# Mutating a nanobody against an Ignavibacteria cyclase

The target is a cyclase from Ignavibacteria, or possibly one domain of it: MAHILIHHKLEDYKKWKPAFDAHQSERAANGSMGGKIFRNADDPNDLFVLLEINSIENAKKFVSSDSTREAMKNAGVIGMPEIYFVDEIAETAK

The starting nanobody, numbered sequentially along its chain: QVQLQESGGGLVQAGDSLRLSCTTSGSGISILIMGWFRQAPGEEREFGASIWSDGLTNYADSVKGRFTISRDNAKNTVYLQMNSLKAEDTAVYYCAARIQDFALGGEIRNYWGQGTQVTVSS

The two are predicted to dock like this:
């Protein structure tokens, strides 16, 4: 199982969320198992998206695909996305 | 090793144009995104422009219409054409890239250049 952490800024979250949701089938076709969306508490248009992908090869393919790039453009992603391949190594107790 | 080298900075007058270049060195790599950020004294680094490997571009509102980003994939070089420069464009300009390095198992890493100074006098 591979994890991608994407940090990017948006023109407008209200435009981004429907476009992200509409891209769901393409994410699933590329091995996405789902994820979580986090927002900078001080900037509602500054997001961190954590996706679980079924393999590292599929994760690398997904982030470099034309479909993903077009989806980011159409969703109003601005700036230069930061992309990290990360592993879950532990869960912490409360 | 992957390295980014900026050039083209300097001192110009308001209204002038300037072209920055950034060349990426290294083998066995795929450059996904290249771009430019800038930092004025006492301010946070801010996004200027970016370009994907297929030519898709993005610009900050503050430079849109005045700056043009382009790339020459054969030379692994990105350019920033800066027209109608203003005093508020004075900053250190940093080249950045998101690069997939196949010698590191296809890991994507974030790379930064050392920066080039652009000074616009009024």
């Amino acid at each position: 199982m591979a994890h991608i952490l994407i940090h990017h800024k948006l023109e407008d979250y209200k435009k981004w969320k429907p476009a992200f949701d509409a891209h769901q089938s393409e994410r699933a076709a590329n091995g996405s198992m789902g994820g979580k969306i986090f927002r900078n508490a001080d900037d509602p248009n500054d997001l961190f998206v954590l996706l679980e992908i079924n393999s590292i090869e599929n994760a690398k393919k997904f982030v470099s695909s034309d479909s993903t790039r077009e989806a980011m453009k159409n969703a109003g992603v601005i700036g230069m996305p930061e992309i990290y391949f990360v592993d879950e190594i532990a869960e912490t107790a409360k | 090793q992957v390295q980014l080298q900026e050039s083209g900075g300097g001192l110009v007058q308001a209204g002038d144009s300037l072209r920055l270049s950034c060349t990426t060195s290294g083998s066995g790599i795929s450059i996904l995104i290249m771009g430019w950020f800038r930092q004025a004294p006492g301010e946070e680094r801010e996004f200027g422009a970016s370009i994907w490997s297929d030519g898709l571009t993005n610009y900050a509102d503050s430079v849109k219409g005045r700056f043009t980003i382009s790339r020459d994939n054969a030379k692994n070089t990105v350019y920033l054409q800066m027209n109608s420069l203003k005093a508020e464009d004075t900053a250190v300009y940093y080249c950045a890239a998101r690069i997939q390095d196949f010698a590191l198992g296809g890991e994507i890493r974030n790379y930064w250049g050392q920066g080039t100074q652009v000074t616009v006098s009024s």

All structures and changes in binding described here are computed predictions, not measurements.

Step 1. D54K, applied to CDR2 of the binder, is predicted to yield a looser binder of the target. The mutation replaces a short, negative side chain with a long, positive one. Neither the starting design nor the variant has a reliably placed complex, so no particular contact can be blamed. The starting design remains the best so far.

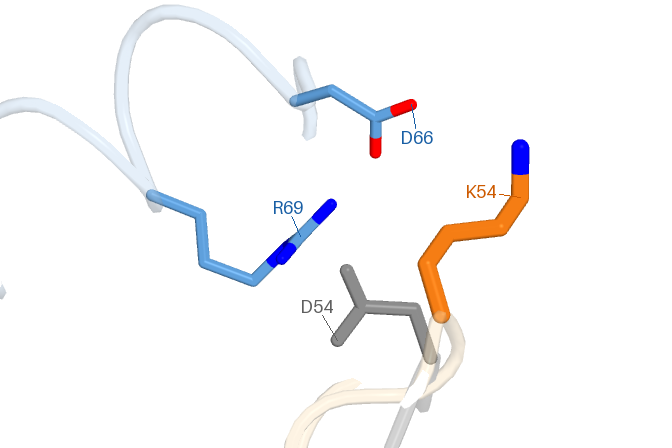
Binder mutation D54K near target D66 and R69, with the old side chain in gray, the new one in orange and target residues in blue. Here and below, any dashes link polar atoms that lie close in one sampled model; the description keeps to bonds found in a majority of the models.

Step 2. With I108F in CDR3, the binder is predicted to bind more loosely than the best design so far. Both residues are hydrophobic, but a flat aromatic ring needs a different space from a branched aliphatic chain. The binding geometry is too uncertain to show whether shape is the cause, and I108 stays.

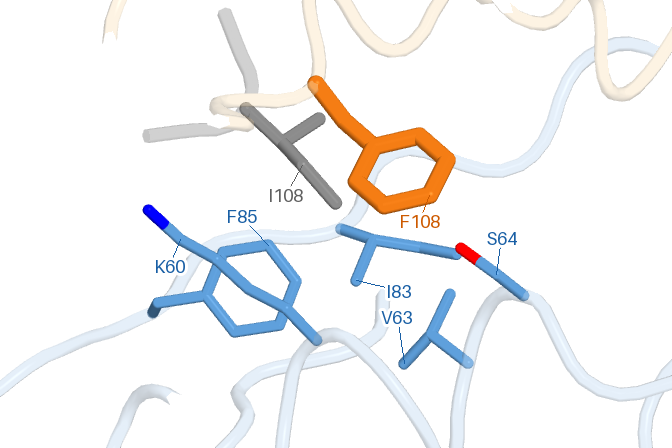
Binder mutation I108F with target K60, V63, S64, I83 and F85.

Step 3. If the binder takes on I33V in CDR1, its engagement with the target is expected to be impaired. Valine keeps the branching of isoleucine but has one carbon fewer. Lost packing is conceivable, though neither model is dependable enough to show it. The mutation is dropped.

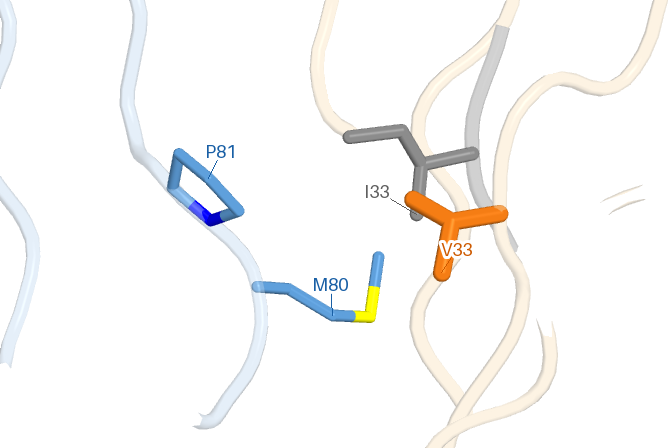
Binder mutation I33V with target M80 and P81.

Step 4. Introducing G106D into CDR3 leaves the predicted affinity about where it was. The loop appears to tolerate an added negative charge and less backbone freedom here, but there are no trustworthy contacts to say why. With no gain, the binder keeps G106.

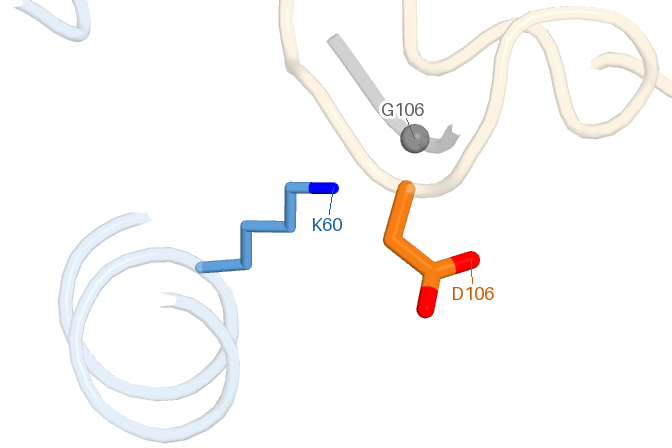
Binder mutation G106D with target K60.

Step 5. On this prediction, A97L at the base of CDR3 would make binding weaker. A methyl group gives way to a much larger hydrophobic side chain. The placement on the target is unresolved in both designs, so the loss has no clear structural explanation, and A97 is retained.

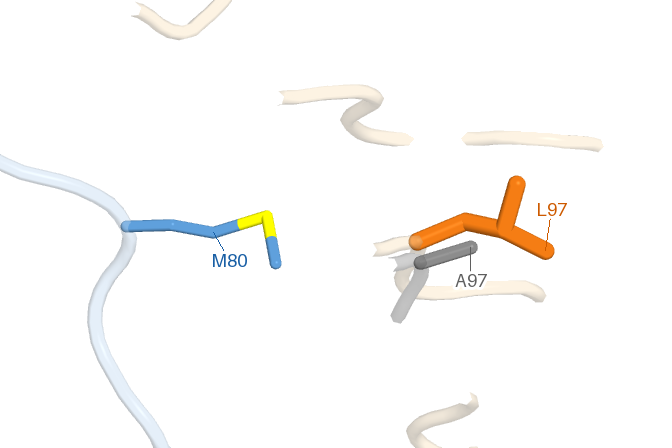
Binder mutation A97L with target M80.

Step 6. S50P, applied to CDR2, yields what is modelled as a looser binder. Proline removes both the serine hydroxyl and the backbone NH, and it restricts the shape of the chain. Any of these could matter, but the uncertain models cannot separate them. S50 stays.

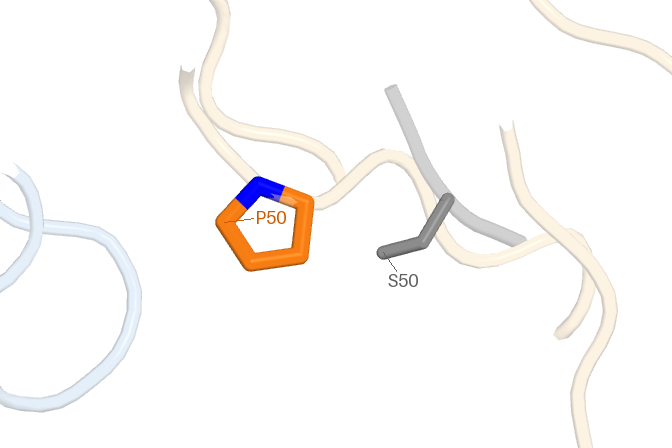
Binder mutation S50P, with the old binder laid onto the new pose and no target residue near enough to draw.

Step 7. The CDR3 variant A97V is computed to bind less tightly than the best design so far, and it is set aside. Contacts again offer no guidance. Since valine and leucine both fare worse than alanine, we may infer that binder position 97 has little room for extra bulk.

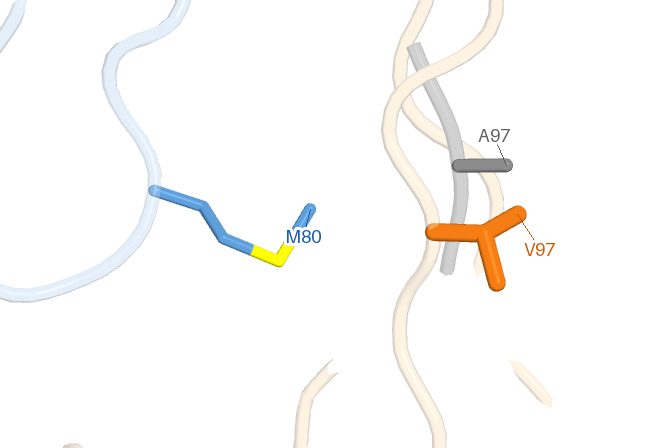
Binder mutation A97V with target M80.

Step 8. If CDR2 takes on W52D, engagement with the target is expected to suffer. The largest aromatic side chain becomes a small acid, which changes size and charge together. Without a settled binding geometry we cannot tell which matters more. The binder keeps W52.

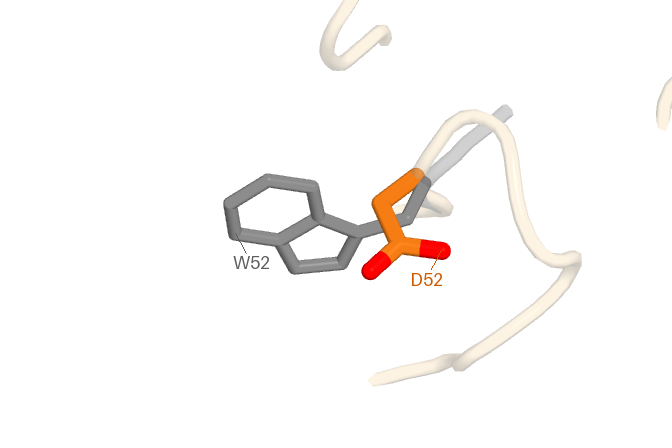
Binder mutation W52D, with the old binder laid onto the new pose and no target residue within drawing range.

Step 9. Introducing R98K into CDR3 lowers the computed affinity. Lysine preserves the positive charge but lacks the flat guanidinium group of arginine, with its several hydrogen bond donors. No reliable contacts account for the result, and the mutation is not kept.

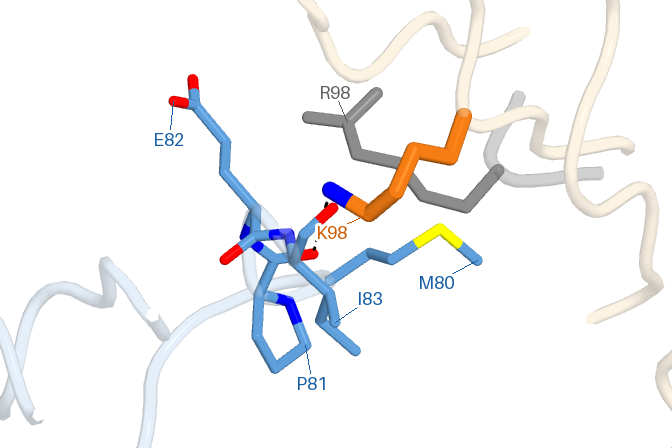
Binder mutation R98K with target M80, P81, E82 and I83.

Step 10. By this prediction, N110R in CDR3 would weaken binding. A compact, neutral amide that can both donate and accept hydrogen bonds becomes a long cation. The complex is still poorly defined, leaving the cause open, and N110 stays.

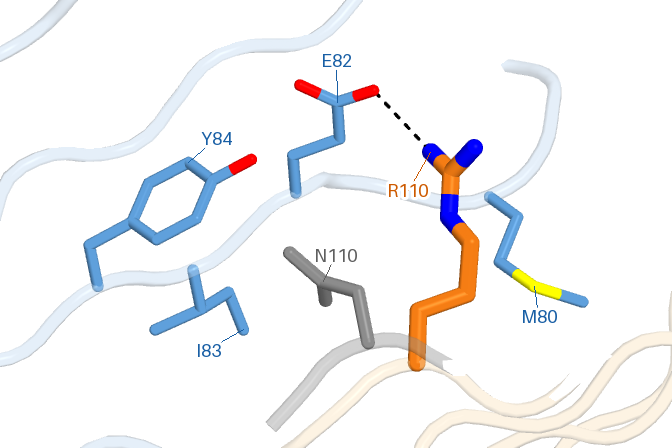
Binder mutation N110R with target M80, E82, I83 and Y84.

Step 11. M34F, applied to CDR1, is expected to give a looser binder. This position usually points into the core of a nanobody, where a rigid ring might fit less well than flexible methionine. That is an inference from the fold, since no interface is established. The mutation is discarded.

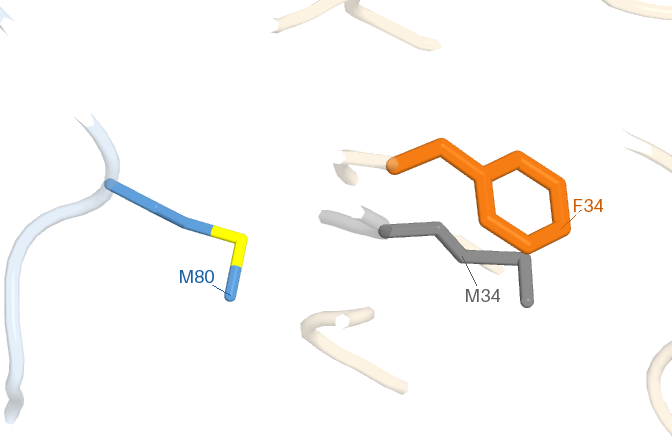
Binder mutation M34F with target M80.

Step 12. With G105I in CDR3, predicted binding is looser than in the best design so far, which is still the starting sequence. Glycine allows backbone turns that are difficult for branched isoleucine, so the loop may lose a useful shape. The models are too unsure to confirm this, and G105 stays.

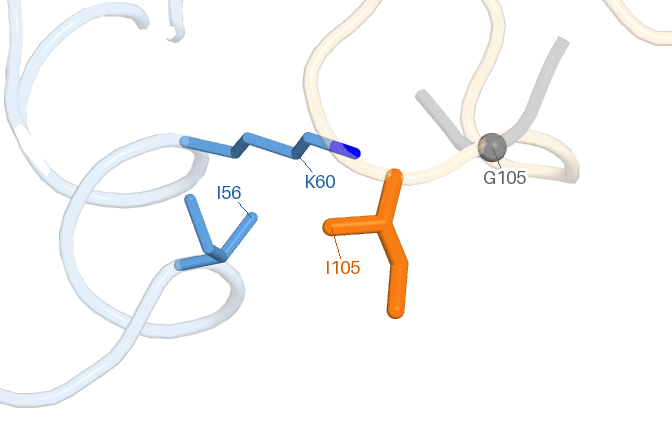
Binder mutation G105I, with the old binder laid onto the new pose, shown with target I56 and K60.

Step 13. If the binder takes on E107D in CDR3, its engagement with the target is predicted to be enhanced. The side chain keeps its negative charge and shortens by one carbon. The design with E107 has no dependable placement, whereas the variant has one, with D107 just grazing target K60 and F85. Such light contact hardly explains the gain, though the shorter acid may help the loop settle beside the lysine. E107D is carried forward into a new best design so far.

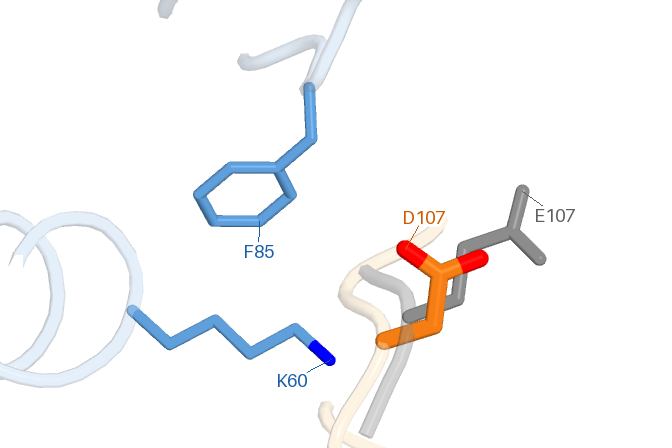
Binder mutation E107D with target K60 and F85.

Step 14. Introducing R98L into CDR3 raises the predicted affinity over that of the E107D design. Binder R98 lies against target M80 and E82 and hydrogen bonds to the backbone of P81, whereas L98 rests on target I83. Binder N110 now takes over the hydrogen bond to P81 and packs against E82. Further away, binder D54 gains a salt bridge to target K73, while binder W52 loses its packing on P81. A plausible reading is that this largely nonpolar stretch suits leucine better than a long cation, which also fits the failure of lysine to help in step 9. The best design so far becomes R98L/E107D.

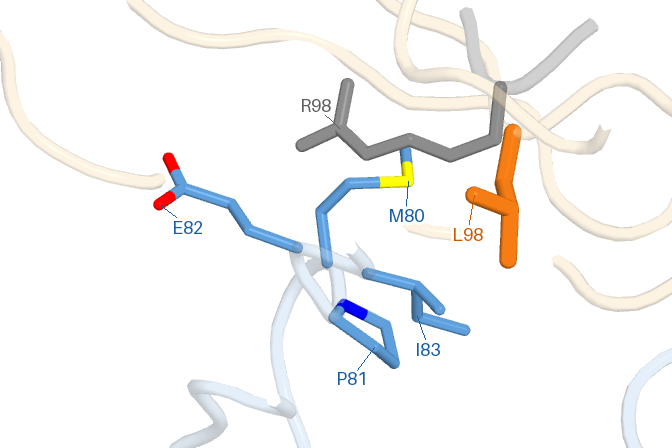
Binder mutation R98L with target M80, P81, E82 and I83.

Step 15. On this prediction, L32Y in CDR1 would make little difference to binding. Binder L32 sits against target S64, whereas Y32 reaches target R69, packing against it and forming a hydrogen bond. Meanwhile binder Q100 loses its hydrogen bond to S64. The gains and losses seem to cancel, which shows why a new contact must be weighed against what it displaces. L32 is retained.

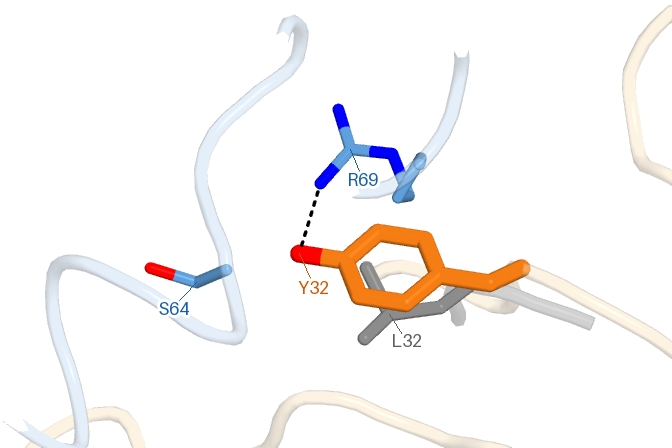
Binder mutation L32Y with target S64 and R69.

Step 16. L56G, applied to CDR2, is predicted to yield a far tighter binder than the best design so far. Binder L56 packs against target K73, which G56 only brushes, so the benefit probably arises elsewhere. Binder L98 gains packing on target P81, binder Q100 hydrogen bonds to the backbone of target K60, and the backbone of binder G105 also bonds to K60. In exchange, binder S50 loses a hydrogen bond to the backbone of target G79, binder D107 loses a salt bridge it had by now formed with K60, and binder N110 no longer rests on E82. Removing the leucine may relieve crowding or free the CDR2 turn, letting the whole binder seat differently. L56G is kept.

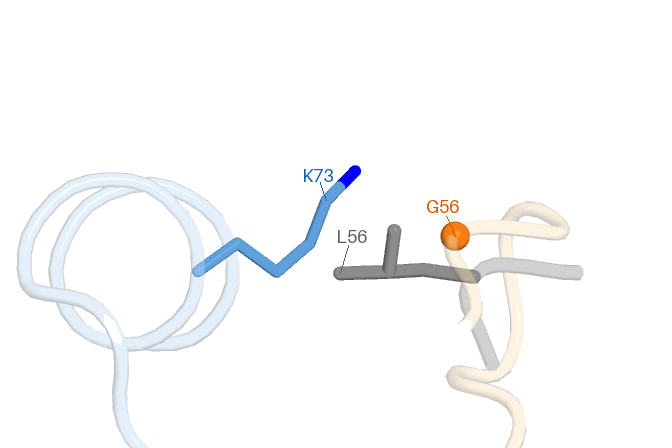
Binder mutation L56G with target K73.

The best design overall is L56G/R98L/E107D, which has a confidently modelled interface and is predicted to bind far better than the start: QVQLQESGGGLVQAGDSLRLSCTTSGSGISILIMGWFRQAPGEEREFGASIWSDGGTNYADSVKGRFTISRDNAKNTVYLQMNSLKAEDTAVYYCAALIQDFALGGDIRNYWGQGTQVTVSS

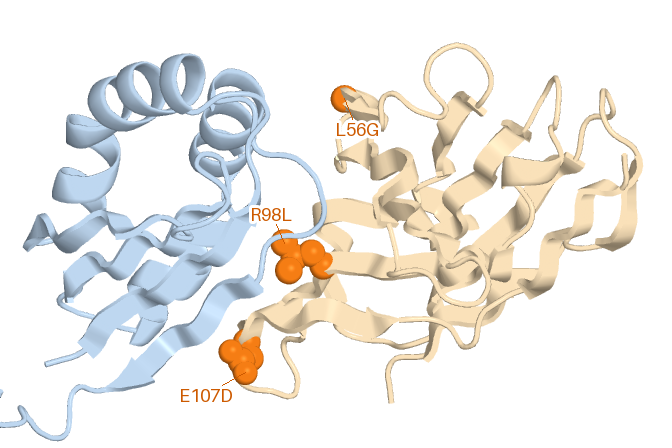
The final complex, with the target in pale blue, the binder in pale orange and the side chains that differ from the start as orange spheres.

For this target, the predictions favor hydrophobic cover over the loop from I78 to P81. Binder I33 packs on target M80 and P81, L98 on P81, and the framework residues F37 and F47 on M80 and G79, respectively, while binder N58 rests on target I78. A second nonpolar patch, target V63 and F85, takes binder I108. Shape appears to matter, since both valine at 33 and phenylalanine at 108 are disfavored.

At target R69, M72 and K73, the predictions favor a large aromatic residue and an acid. Binder W52 lies against all three, D54 forms salt bridges with R69 and K73 despite the like charge of nearby target E70, and S53 hydrogen bonds to R69. Neutral polar groups complete the interface: binder Q100 bonds to target S64 and the K60 backbone, the backbone of binder G105 to K60, and binder N110 to the P81 backbone. Binder L32 also packs on target S64.

The predictions further favor glycine at binder position 56, leucine over either basic residue at 98, and aspartate over glutamate at 107. They argue against a positive charge at 54 or 110, a small acid at 52, proline at 50, phenylalanine at 34, and added bulk at 97 or 105. These cautions come from designs without a reliable binding geometry, so their structural reasons remain tentative.